The starting design is a 64-residue minibinder whose two helices lie against a bacterial STAS/SEC14 domain-containing protein.

Target sequence: MLERLEDVPAGISAVKATGTVSKKDYETVIEPLINDARAEGRRLRILCEFGPDFRTFTPAAGWEDLKVGMRSLRLFEGCALVSDIGWIRKSTSLTSFLMPCPVRVFGMEERAAALDWLTSLPEAPGVSHRLLHGPQVLVIEVEEPLRTQDFDALALTADSWLETHTELAGVVVHAREFPGWENVGSMLRHVRFVRDHHRKVRKVALAADSKLAGLVPHIAKHFIQAEVRRFGYDELDVAVAWAGSPAPKQAADTG

Starting design: NDLDELIESIDVKEKKMIFLLKLIIKIKEEQGDSEDGNKEVDKLFKKAEKLKDQMIEELKDYFQ

A model of the two together, with the target as the first chain:
């Protein structure tokens, strides 16, 4: 059984699992939360409690037809799991690695900390972008440690932008913080997507903290026809000017 | 290319982890807290954690 909990801060949805949780419980409790958020154009922060009264989920065969699309998963800004049950806590650790949003596990005595954590999450994606039409440069701002859902938002925006058929002179990635190894795999899938749709990009600037310098060789490897250059985090204007300039012509006329 | 191979390797391992998690849920549904069920679940968690560690190590090796 799934039951909505109402004594939570605004912007947070909470559910409690007791006894046996069925696919019907998901369909009657979780799906309306998702559908309402989608209809209202808002994101979800959810707390899921699996206390001592929780026993199990109904037969696995009943869940095999459950389809959770990427559009539904992208609505989540974070998921807090509150439980002392060992196998639930272990499964959440692995689920946090797989999910496109932050997922954290809290003990049953830590519900207040779980709510505080959900409240602390950023409301906007940690990645934003803007197109500078004069130089034809796309600037990607990475303001927080990246989450997988941030790349999904970027990919959707890139798809919409590609409908204009605008050719880019360059791309600038403006980043301060390393997102952790658990997020890099998802980032690489989105980088491949950008490469496949922007093969005419001639220059890529990484305006970043020195801790991100190790990414330059891997970026250059995937933009083989593009010049890749690193700039300091505080050198955004210089990075934009470089990315928007024509590729330098170094014809050596030597006999 | 090396990045495409890395991404494909990561994707395959992620699918395997999801399969293992579904199997854990099935065993818990069918056997509850039985001793044999818990032993099998522990083995499956160990396999899933190994896949996670392998994916992280693959990422570290690629980026040095």
């Amino acid at each position: 059984m799934l039951e909505r909990l109402e004594d939570v801060p605004a912007g947070i949805s909470a559910v409690k699992a007791t006894g046996t949780v069925s696919k019907k419980d998901y369909e009657t409790v979780i799906e309306p939360l998702i559908n309402d958020a989608r209809a209202e154009g808002r994101r979800l922060r959810i707390l899921c409690e699996f206390g001592p009264d929780f026993r199990t989920f109904t037969p696995a065969a009943g869940w095999e037809d459950l389809k959770v699309g990427m559009r539904s998963l992208r609505l989540f800004e974070g998921c807090a799991l509150v439980s002392d049950i060992g196998w639930i806590r272990k499964s959440t650790s692995l689920t946090s690695f797989l999910m496109p949003c932050p997922v954290r596990v809290f003990g049953m005595e830590e519900r207040a900390a779980a709510l505080d954590w959900l409240t602390s999450l950023p409301e906007a994606p940690g990645v934003s972008h803007r197109l500078l039409h004069g130089p034809q440069v796309l600037v990607i701002e990475v303001e927080e440690p990246l989450r997988t859902q941030d790349f999904d938002a970027l990919a959707l925006t890139a798809d919409s932008w590609l409908e204009t058929h605008t050719e880019l002179a360059g791309v600038v990635v403006h980043a301060r913080e390393f997102p952790g190894w658990e997020n890099v795999g998802s980032m690489l899938r989105h980088v491949r997507f950008v490469r496949d749709h922007h093969r005419k990009v001639r220059k890529v600037a990484l305006a970043a903290d020195s801790k991100l310098a190790g990414l330059v060789p891997h970026i250059a490897k995937h933009f083989i026809q593009a010049e890749v250059r690193r700039f300091g985090y505080d050198e955004l204007d210089v990075a934009v000017a470089w990315a928007g300039s024509p590729a330098p012509k170094q014809a050596a006329d030597t006999g | 290319n090396d990045l495409d191979e890395l991404i494909e390797s990561i994707d395959v391992k992620e699918k395997k982890m999801i399969f293992l998690l579904k199997l854990i849920i099935k065993i818990k549904e069918e056997q509850g807290d039985s001793e044999d069920g818990n032993k099998e679940v522990d083995k499956l968690f160990k396999k899933a954690e190994k896949l996670k560690d392998q994916m992280i190590e693959e990422l570290k090796d690629y980026f040095q």

The binder's first helix runs from the target's Leu188 and neighbouring arginines, past Leu98, to Trp87 and Pro59. The second returns over the target's Leu94 and Phe97 to Trp181. All structures and effects described here come from computation, and none has been confirmed by experiment.

## Mutant 1: positions 3, 6 and 28

Changing leucine 3 to isoleucine, leucine 6 to lysine and lysine 28 to phenylalanine gives much weaker computed binding. Originally both leucines rest on the target's Leu188, and Lys28 on its Trp87. Placing a charge beside Leu188 may be costly, but the mutant has no reliable pose and no substitution is isolated.

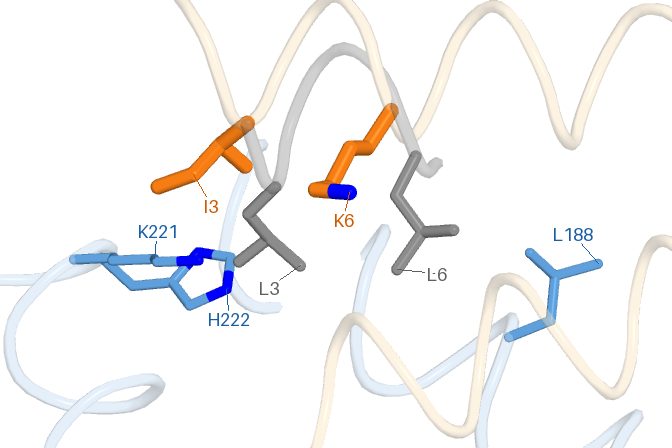
Leucine 3 to isoleucine and leucine 6 to lysine near the target's Leu188, Lys221 and His222, with old side chains gray, new ones orange and target residues blue. Dashes in these pictures mark polar contacts in a single prediction; the text counts only contacts that most of the models share.

## Mutant 2: position 40

With glutamate 40 changed to lysine, the binder is predicted to perform far better, and this becomes the working design. Neither side chain, on the second helix, makes steady contact with the target. Elsewhere, Leu3 gains the target's Val194 and Leu6 its Val191, while Met17 leaves its Phe97. The charge reversal presumably acts indirectly.

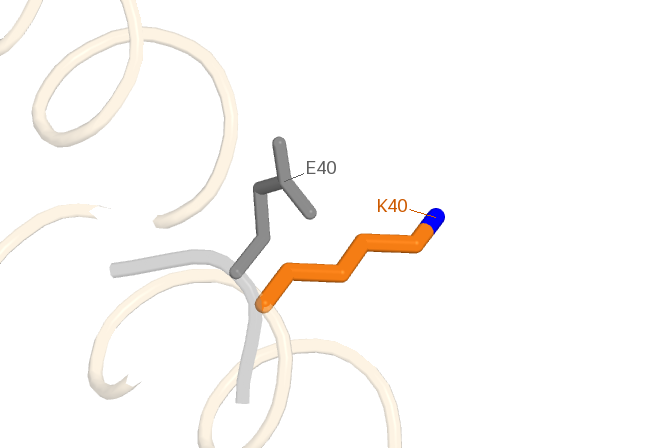
Glutamate 40 to lysine, with no target residue close enough to draw.

## Mutant 3: positions 14, 25 and 52

The predicted verdict on glutamate 14 to aspartate, isoleucine 25 to valine and lysine 52 to tryptophan is sharply reduced binding. In the working design, Glu14 pairs with the target's Arg192, Ile25 meets its Phe57 and Trp87, and Lys52 hydrogen-bonds to its Ser93 backbone. Shorter or bulkier replacements could upset any of these, and no dependable pose emerges.

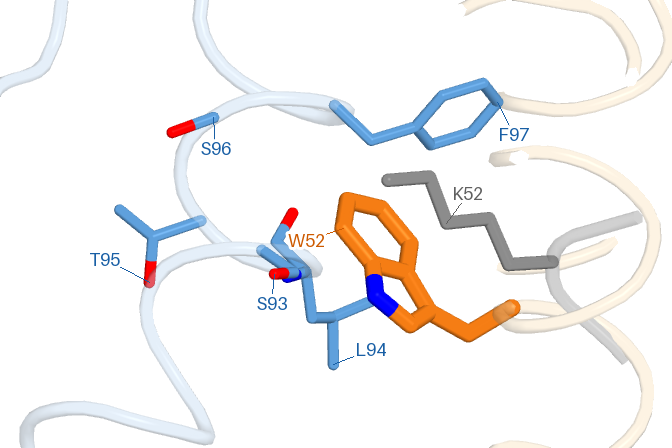
Lysine 52 to tryptophan beside the target's Ser93, Leu94 and Phe97.

## Mutant 4: position 11

Once aspartate 11 becomes glycine, the binder is expected to grip more loosely. The aspartate forms salt bridges with the target's Arg192 and Arg195, whereas glycine makes no lasting contact. This positive patch appears to need an acidic partner.

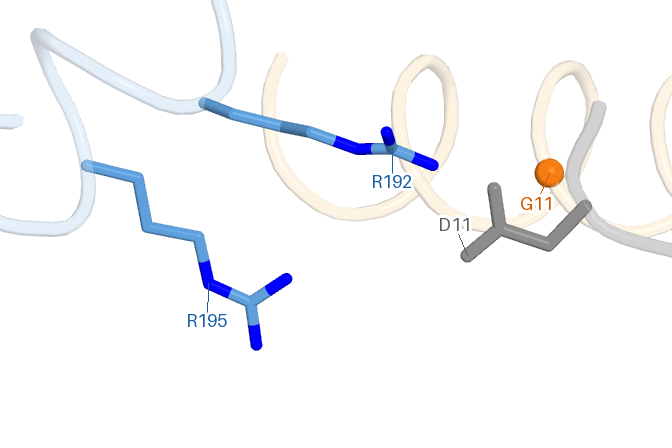
Aspartate 11 to glycine opposite the target's Arg192 and Arg195.

## Mutant 5: position 3

Changing leucine 3 to valine leaves predicted binding about as it is. Both side chains contact the target's Val191, Val194 and Arg195, so the smaller one seems sufficient. Asp4 gains a salt bridge to the target's Arg199 without evident benefit, and the working design keeps leucine.

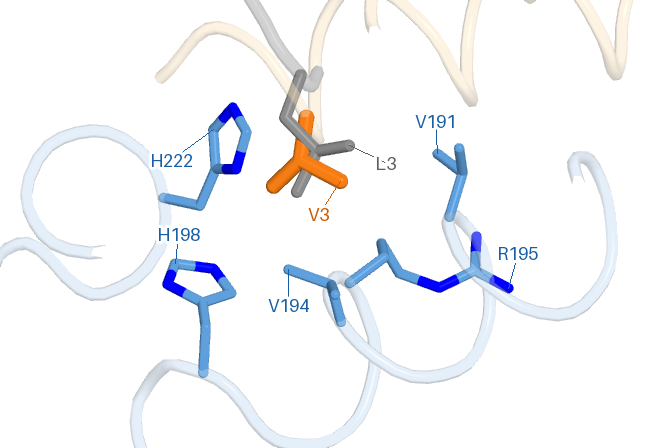
Leucine 3 to valine near the target's Val191, Val194 and Arg195.

## Mutant 6: positions 28, 49 and 59

With lysine 28 to serine, glutamate 49 to valine and leucine 59 to phenylalanine, modelled binding falls steeply. The original residues respectively lie on the target's Trp87, pair with its Lys90 and nestle against its Leu188. The mutant cannot be placed with confidence, and lost packing, lost charge and added bulk are all possible causes.

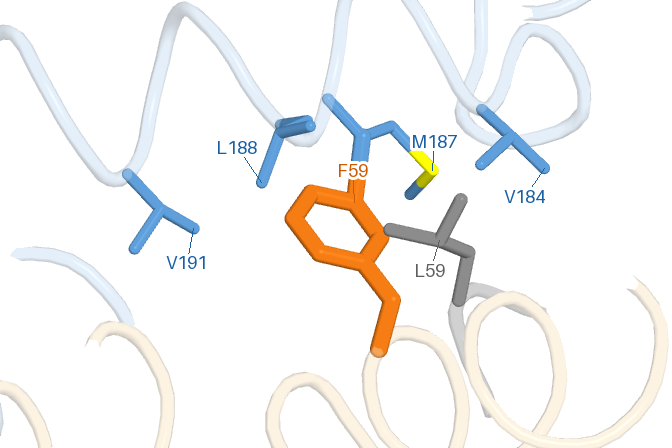
Leucine 59 to phenylalanine near the target's Val184, Met187, Leu188 and Val191.

## Mutant 7: positions 7, 10 and 28

Computed binding is much weaker for isoleucine 7 to tyrosine, isoleucine 10 to phenylalanine and lysine 28 to isoleucine. Ile7 lies on the target's Val191 and Arg195, and Ile10 only grazes its Leu188. Both new rings reach Leu188, and position 28 stays on the target's Trp87. However, the binder shifts, and Leu3 loses the target's Val191 and Val194. The rings may be too bulky for the original fit.

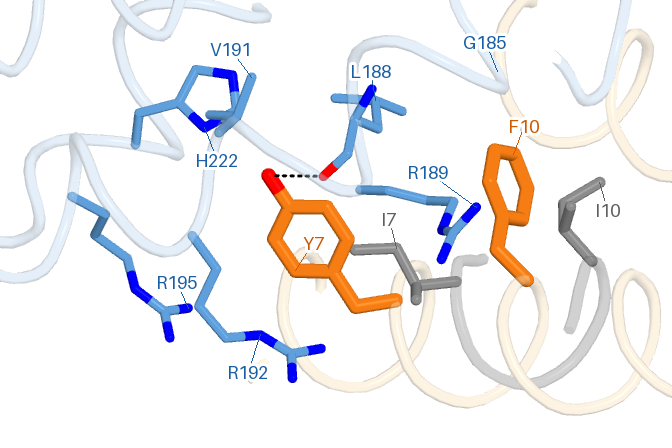
Isoleucine 7 to tyrosine and isoleucine 10 to phenylalanine near the target's Leu188, Val191 and Arg192.

## Mutant 8: position 22

The lysine 22 to glycine mutant is predicted to perform far worse than the working design. Lysine lies against the target's Trp63, which glycine hardly reaches, and Lys52 also loses its bond to the target's Ser93. Leaving the tryptophan ring uncovered is a plausible cause.

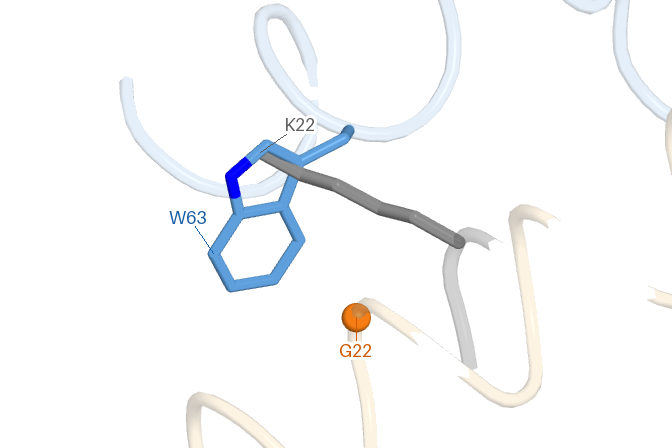
Lysine 22 to glycine beside the target's Trp63.

## Mutant 9: position 22 again

For lysine 22 to methionine, the computed verdict is reduced binding, though less so than with glycine. Methionine also only brushes the target's Trp63, and the binder's bond to Ser93 again disappears. Length alone seems insufficient, perhaps because lysine's positive charge suits the aromatic ring.

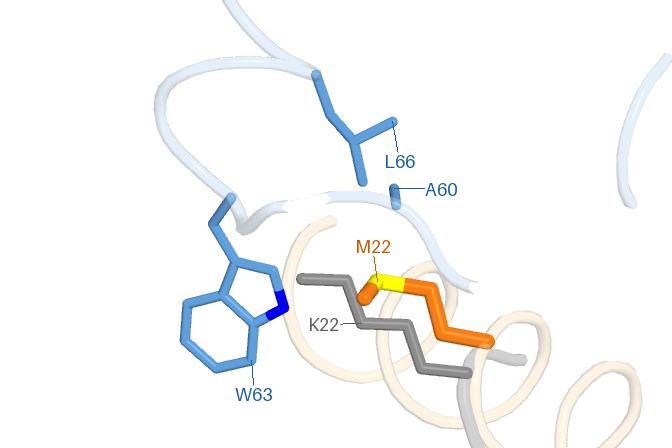
Lysine 22 to methionine near the target's Ala60, Trp63 and Leu66.

## Mutant 10: positions 3 and 21

After leucine 3 to phenylalanine and leucine 21 to arginine, the expected grip is far looser. Leu3 sits on the target's Val191 and Val194, and Leu21 on its Ser91 and Thr95. A ring might crowd the first site, or a charge might be buried at the second, but the pose is too uncertain to tell.

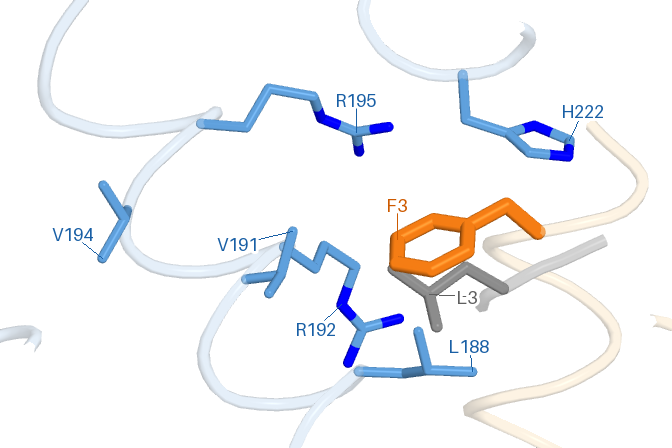
Leucine 3 to phenylalanine near the target's Val191, Val194 and Arg195.

## Mutant 11: position 52

On its own, lysine 52 to tryptophan greatly weakens predicted binding. Lysine runs along the target's Leu94 and Phe97 and hydrogen-bonds to its Ser93 backbone, an arrangement a rigid ring probably cannot reproduce. No trustworthy pose remains, so this substitution could by itself account for mutant 3.

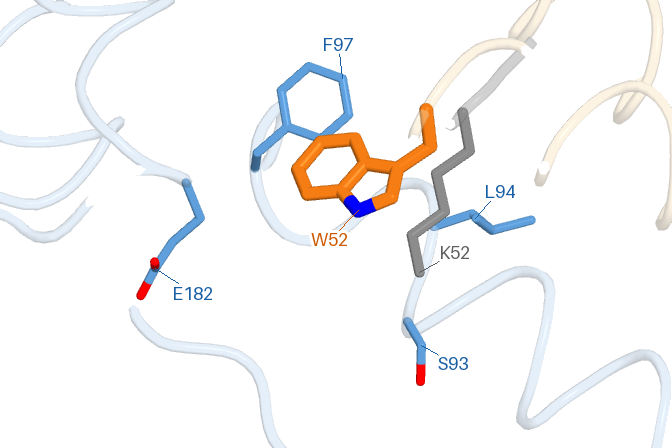
Lysine 52 to tryptophan near the target's Ser93, Leu94, Phe97 and Glu182.

## Mutant 12: positions 18 and 29

With isoleucine 18 to tyrosine and glutamate 29 to tyrosine, modelled binding rises, and both enter the working design. Ile18 has no steady partner, but Tyr18 reaches the target's Trp63 and Met99, while Lys22 leaves Trp63. Tyr29 keeps glutamate's contacts with the target's Thr56 and Pro59 and adds Thr58. The broad rings probably cover more surface, although their contributions cannot be separated.

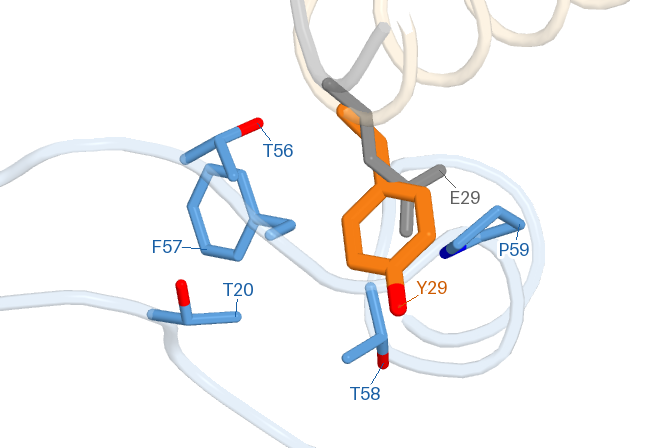
Glutamate 29 to tyrosine beside the target's Thr56, Thr58 and Pro59.

## Mutant 13: positions 19 and 22

Computed binding is essentially unaltered by phenylalanine 19 to tyrosine and lysine 22 to glycine, and neither is kept. Neither position steadily touches the target before or after. The contrast with mutant 8 suggests that Lys22 matters less once Tyr18 covers the target's Trp63, though Tyr19 could also compensate.

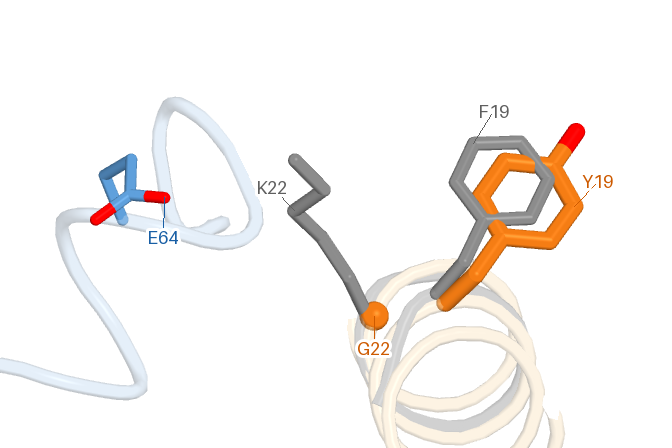
Phenylalanine 19 to tyrosine and lysine 22 to glycine, with the target's Glu64.

## Mutant 14: position 52 again

The lysine 52 to phenylalanine mutant fares far worse than the working design in the prediction. The ring still meets the target's Leu94 and Phe97 but cannot hydrogen-bond to its Ser93. The binder shifts, and Leu3 and Leu6 leave the target's Val191. Together with the tryptophan result, this suggests that lysine's slender chain and polar tip help hold the pose.

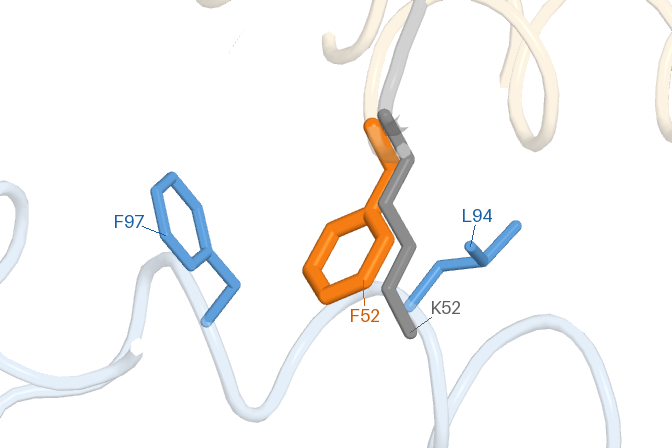
Lysine 52 to phenylalanine near the target's Leu94 and Phe97, with the earlier binder superimposed.

## Mutant 15: positions 17 and 26

The modelled verdict on methionine 17 to isoleucine and lysine 26 to arginine is reduced binding. Met17 contacts the target's Thr95, whereas the shorter, branched isoleucine only skims its Leu98. Position 26 has no steady partner either way, making position 17 the likelier, though unproven, cause.

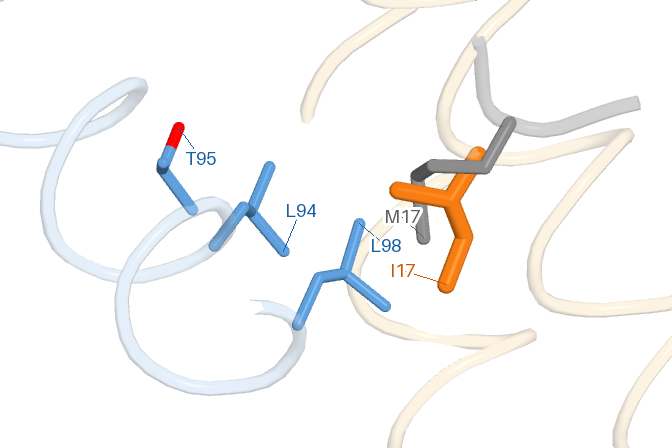
Methionine 17 to isoleucine near the target's Leu94, Thr95 and Leu98.

## Mutant 16: positions 3, 7 and 48

With leucine 3 to valine, isoleucine 7 to glycine and alanine 48 to methionine, the binder is expected to grip more tightly, and all three join the working design. Val3 trades the target's Val191 for its Arg195 and His198. Gly7 replaces isoleucine's packing with a backbone hydrogen bond to the target's Arg195, and Asp4 engages its His198 and Arg199. Met48 settles on the target's Leu94, which alanine scarcely reaches.

Smaller side chains may let the first helix sit closer while methionine fills a gap. Valine alone made little difference in mutant 5, but no single substitution can be credited here.

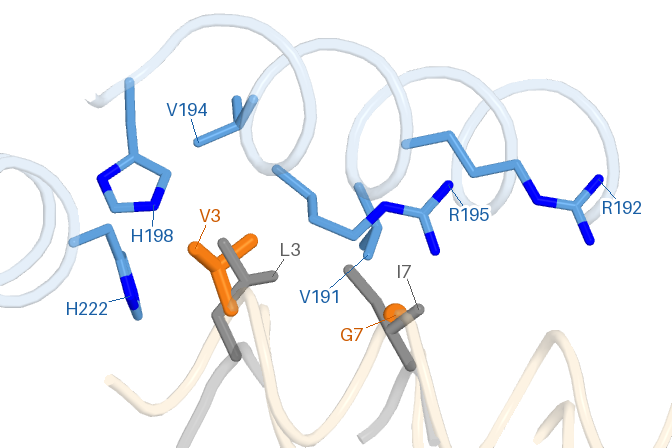
Leucine 3 to valine and isoleucine 7 to glycine near the target's Val194, Arg195 and His198.

## Mutant 17: position 14

Changing glutamate 14 to leucine weakens predicted binding greatly. Leucine preserves the contact with the target's Leu98 but forfeits the salt bridge to its Arg192, and Met17 and Tyr18 also lose contacts. As at position 11, the negative charge appears to matter.

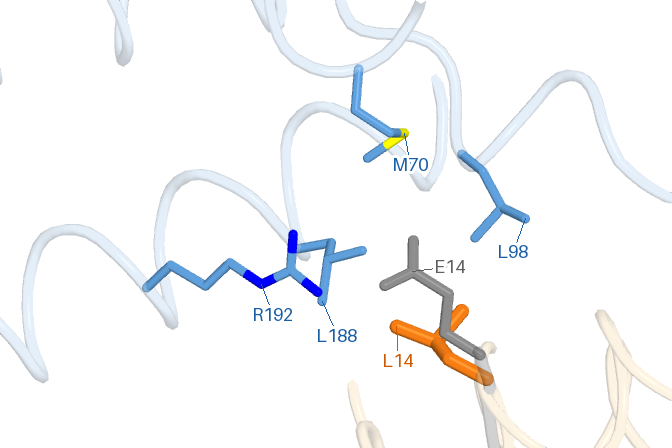
Glutamate 14 to leucine near the target's Leu98 and Arg192.

## The final design

The best design is mutant 16, predicted to bind far better than the start, with a confidently modelled interface. It carries Val3, Gly7, Tyr18, Tyr29, Lys40 and Met48.

Final design: NDVDELGESIDVKEKKMYFLLKLIIKIKYEQGDSEDGNKKVDKLFKKMEKLKDQMIEELKDYFQ

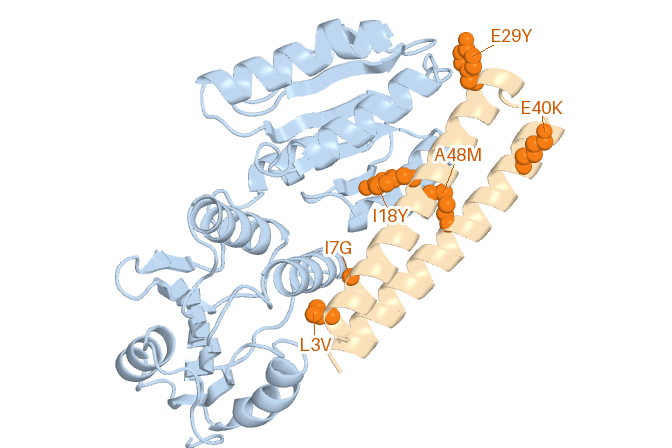
The final complex, with the target pale blue, the binder pale orange and side chains that differ from the start as orange spheres.

The predictions favor acidic residues at binder positions 11 and 14, facing the target's Arg192 and, for position 11, Arg195. They favor lysine at 52, where it can reach the target's Ser93 backbone, and a partner for the target's Trp63, supplied by Lys22 in the final model. Lysine at 40 is also favored, for reasons its contacts do not reveal.

Nonpolar packing surrounds these anchors. The binder's Phe45 and Met48 cover the target's Leu94, Met17 meets its Leu98, and Leu59 and Phe63 lie on its Met187 and Val191. Tyrosines at 18 and 29 are favored as a pair, as are small residues at 3 and 7 combined with methionine at 48.

The clearest changes to avoid are aromatic rings at 52, loss of the acid at 11 or 14, and replacing Lys22 when nothing else covers the target's Trp63. Bulky rings at 3, 7, 10 and 59 also look unfavorable, though they appear only alongside other substitutions.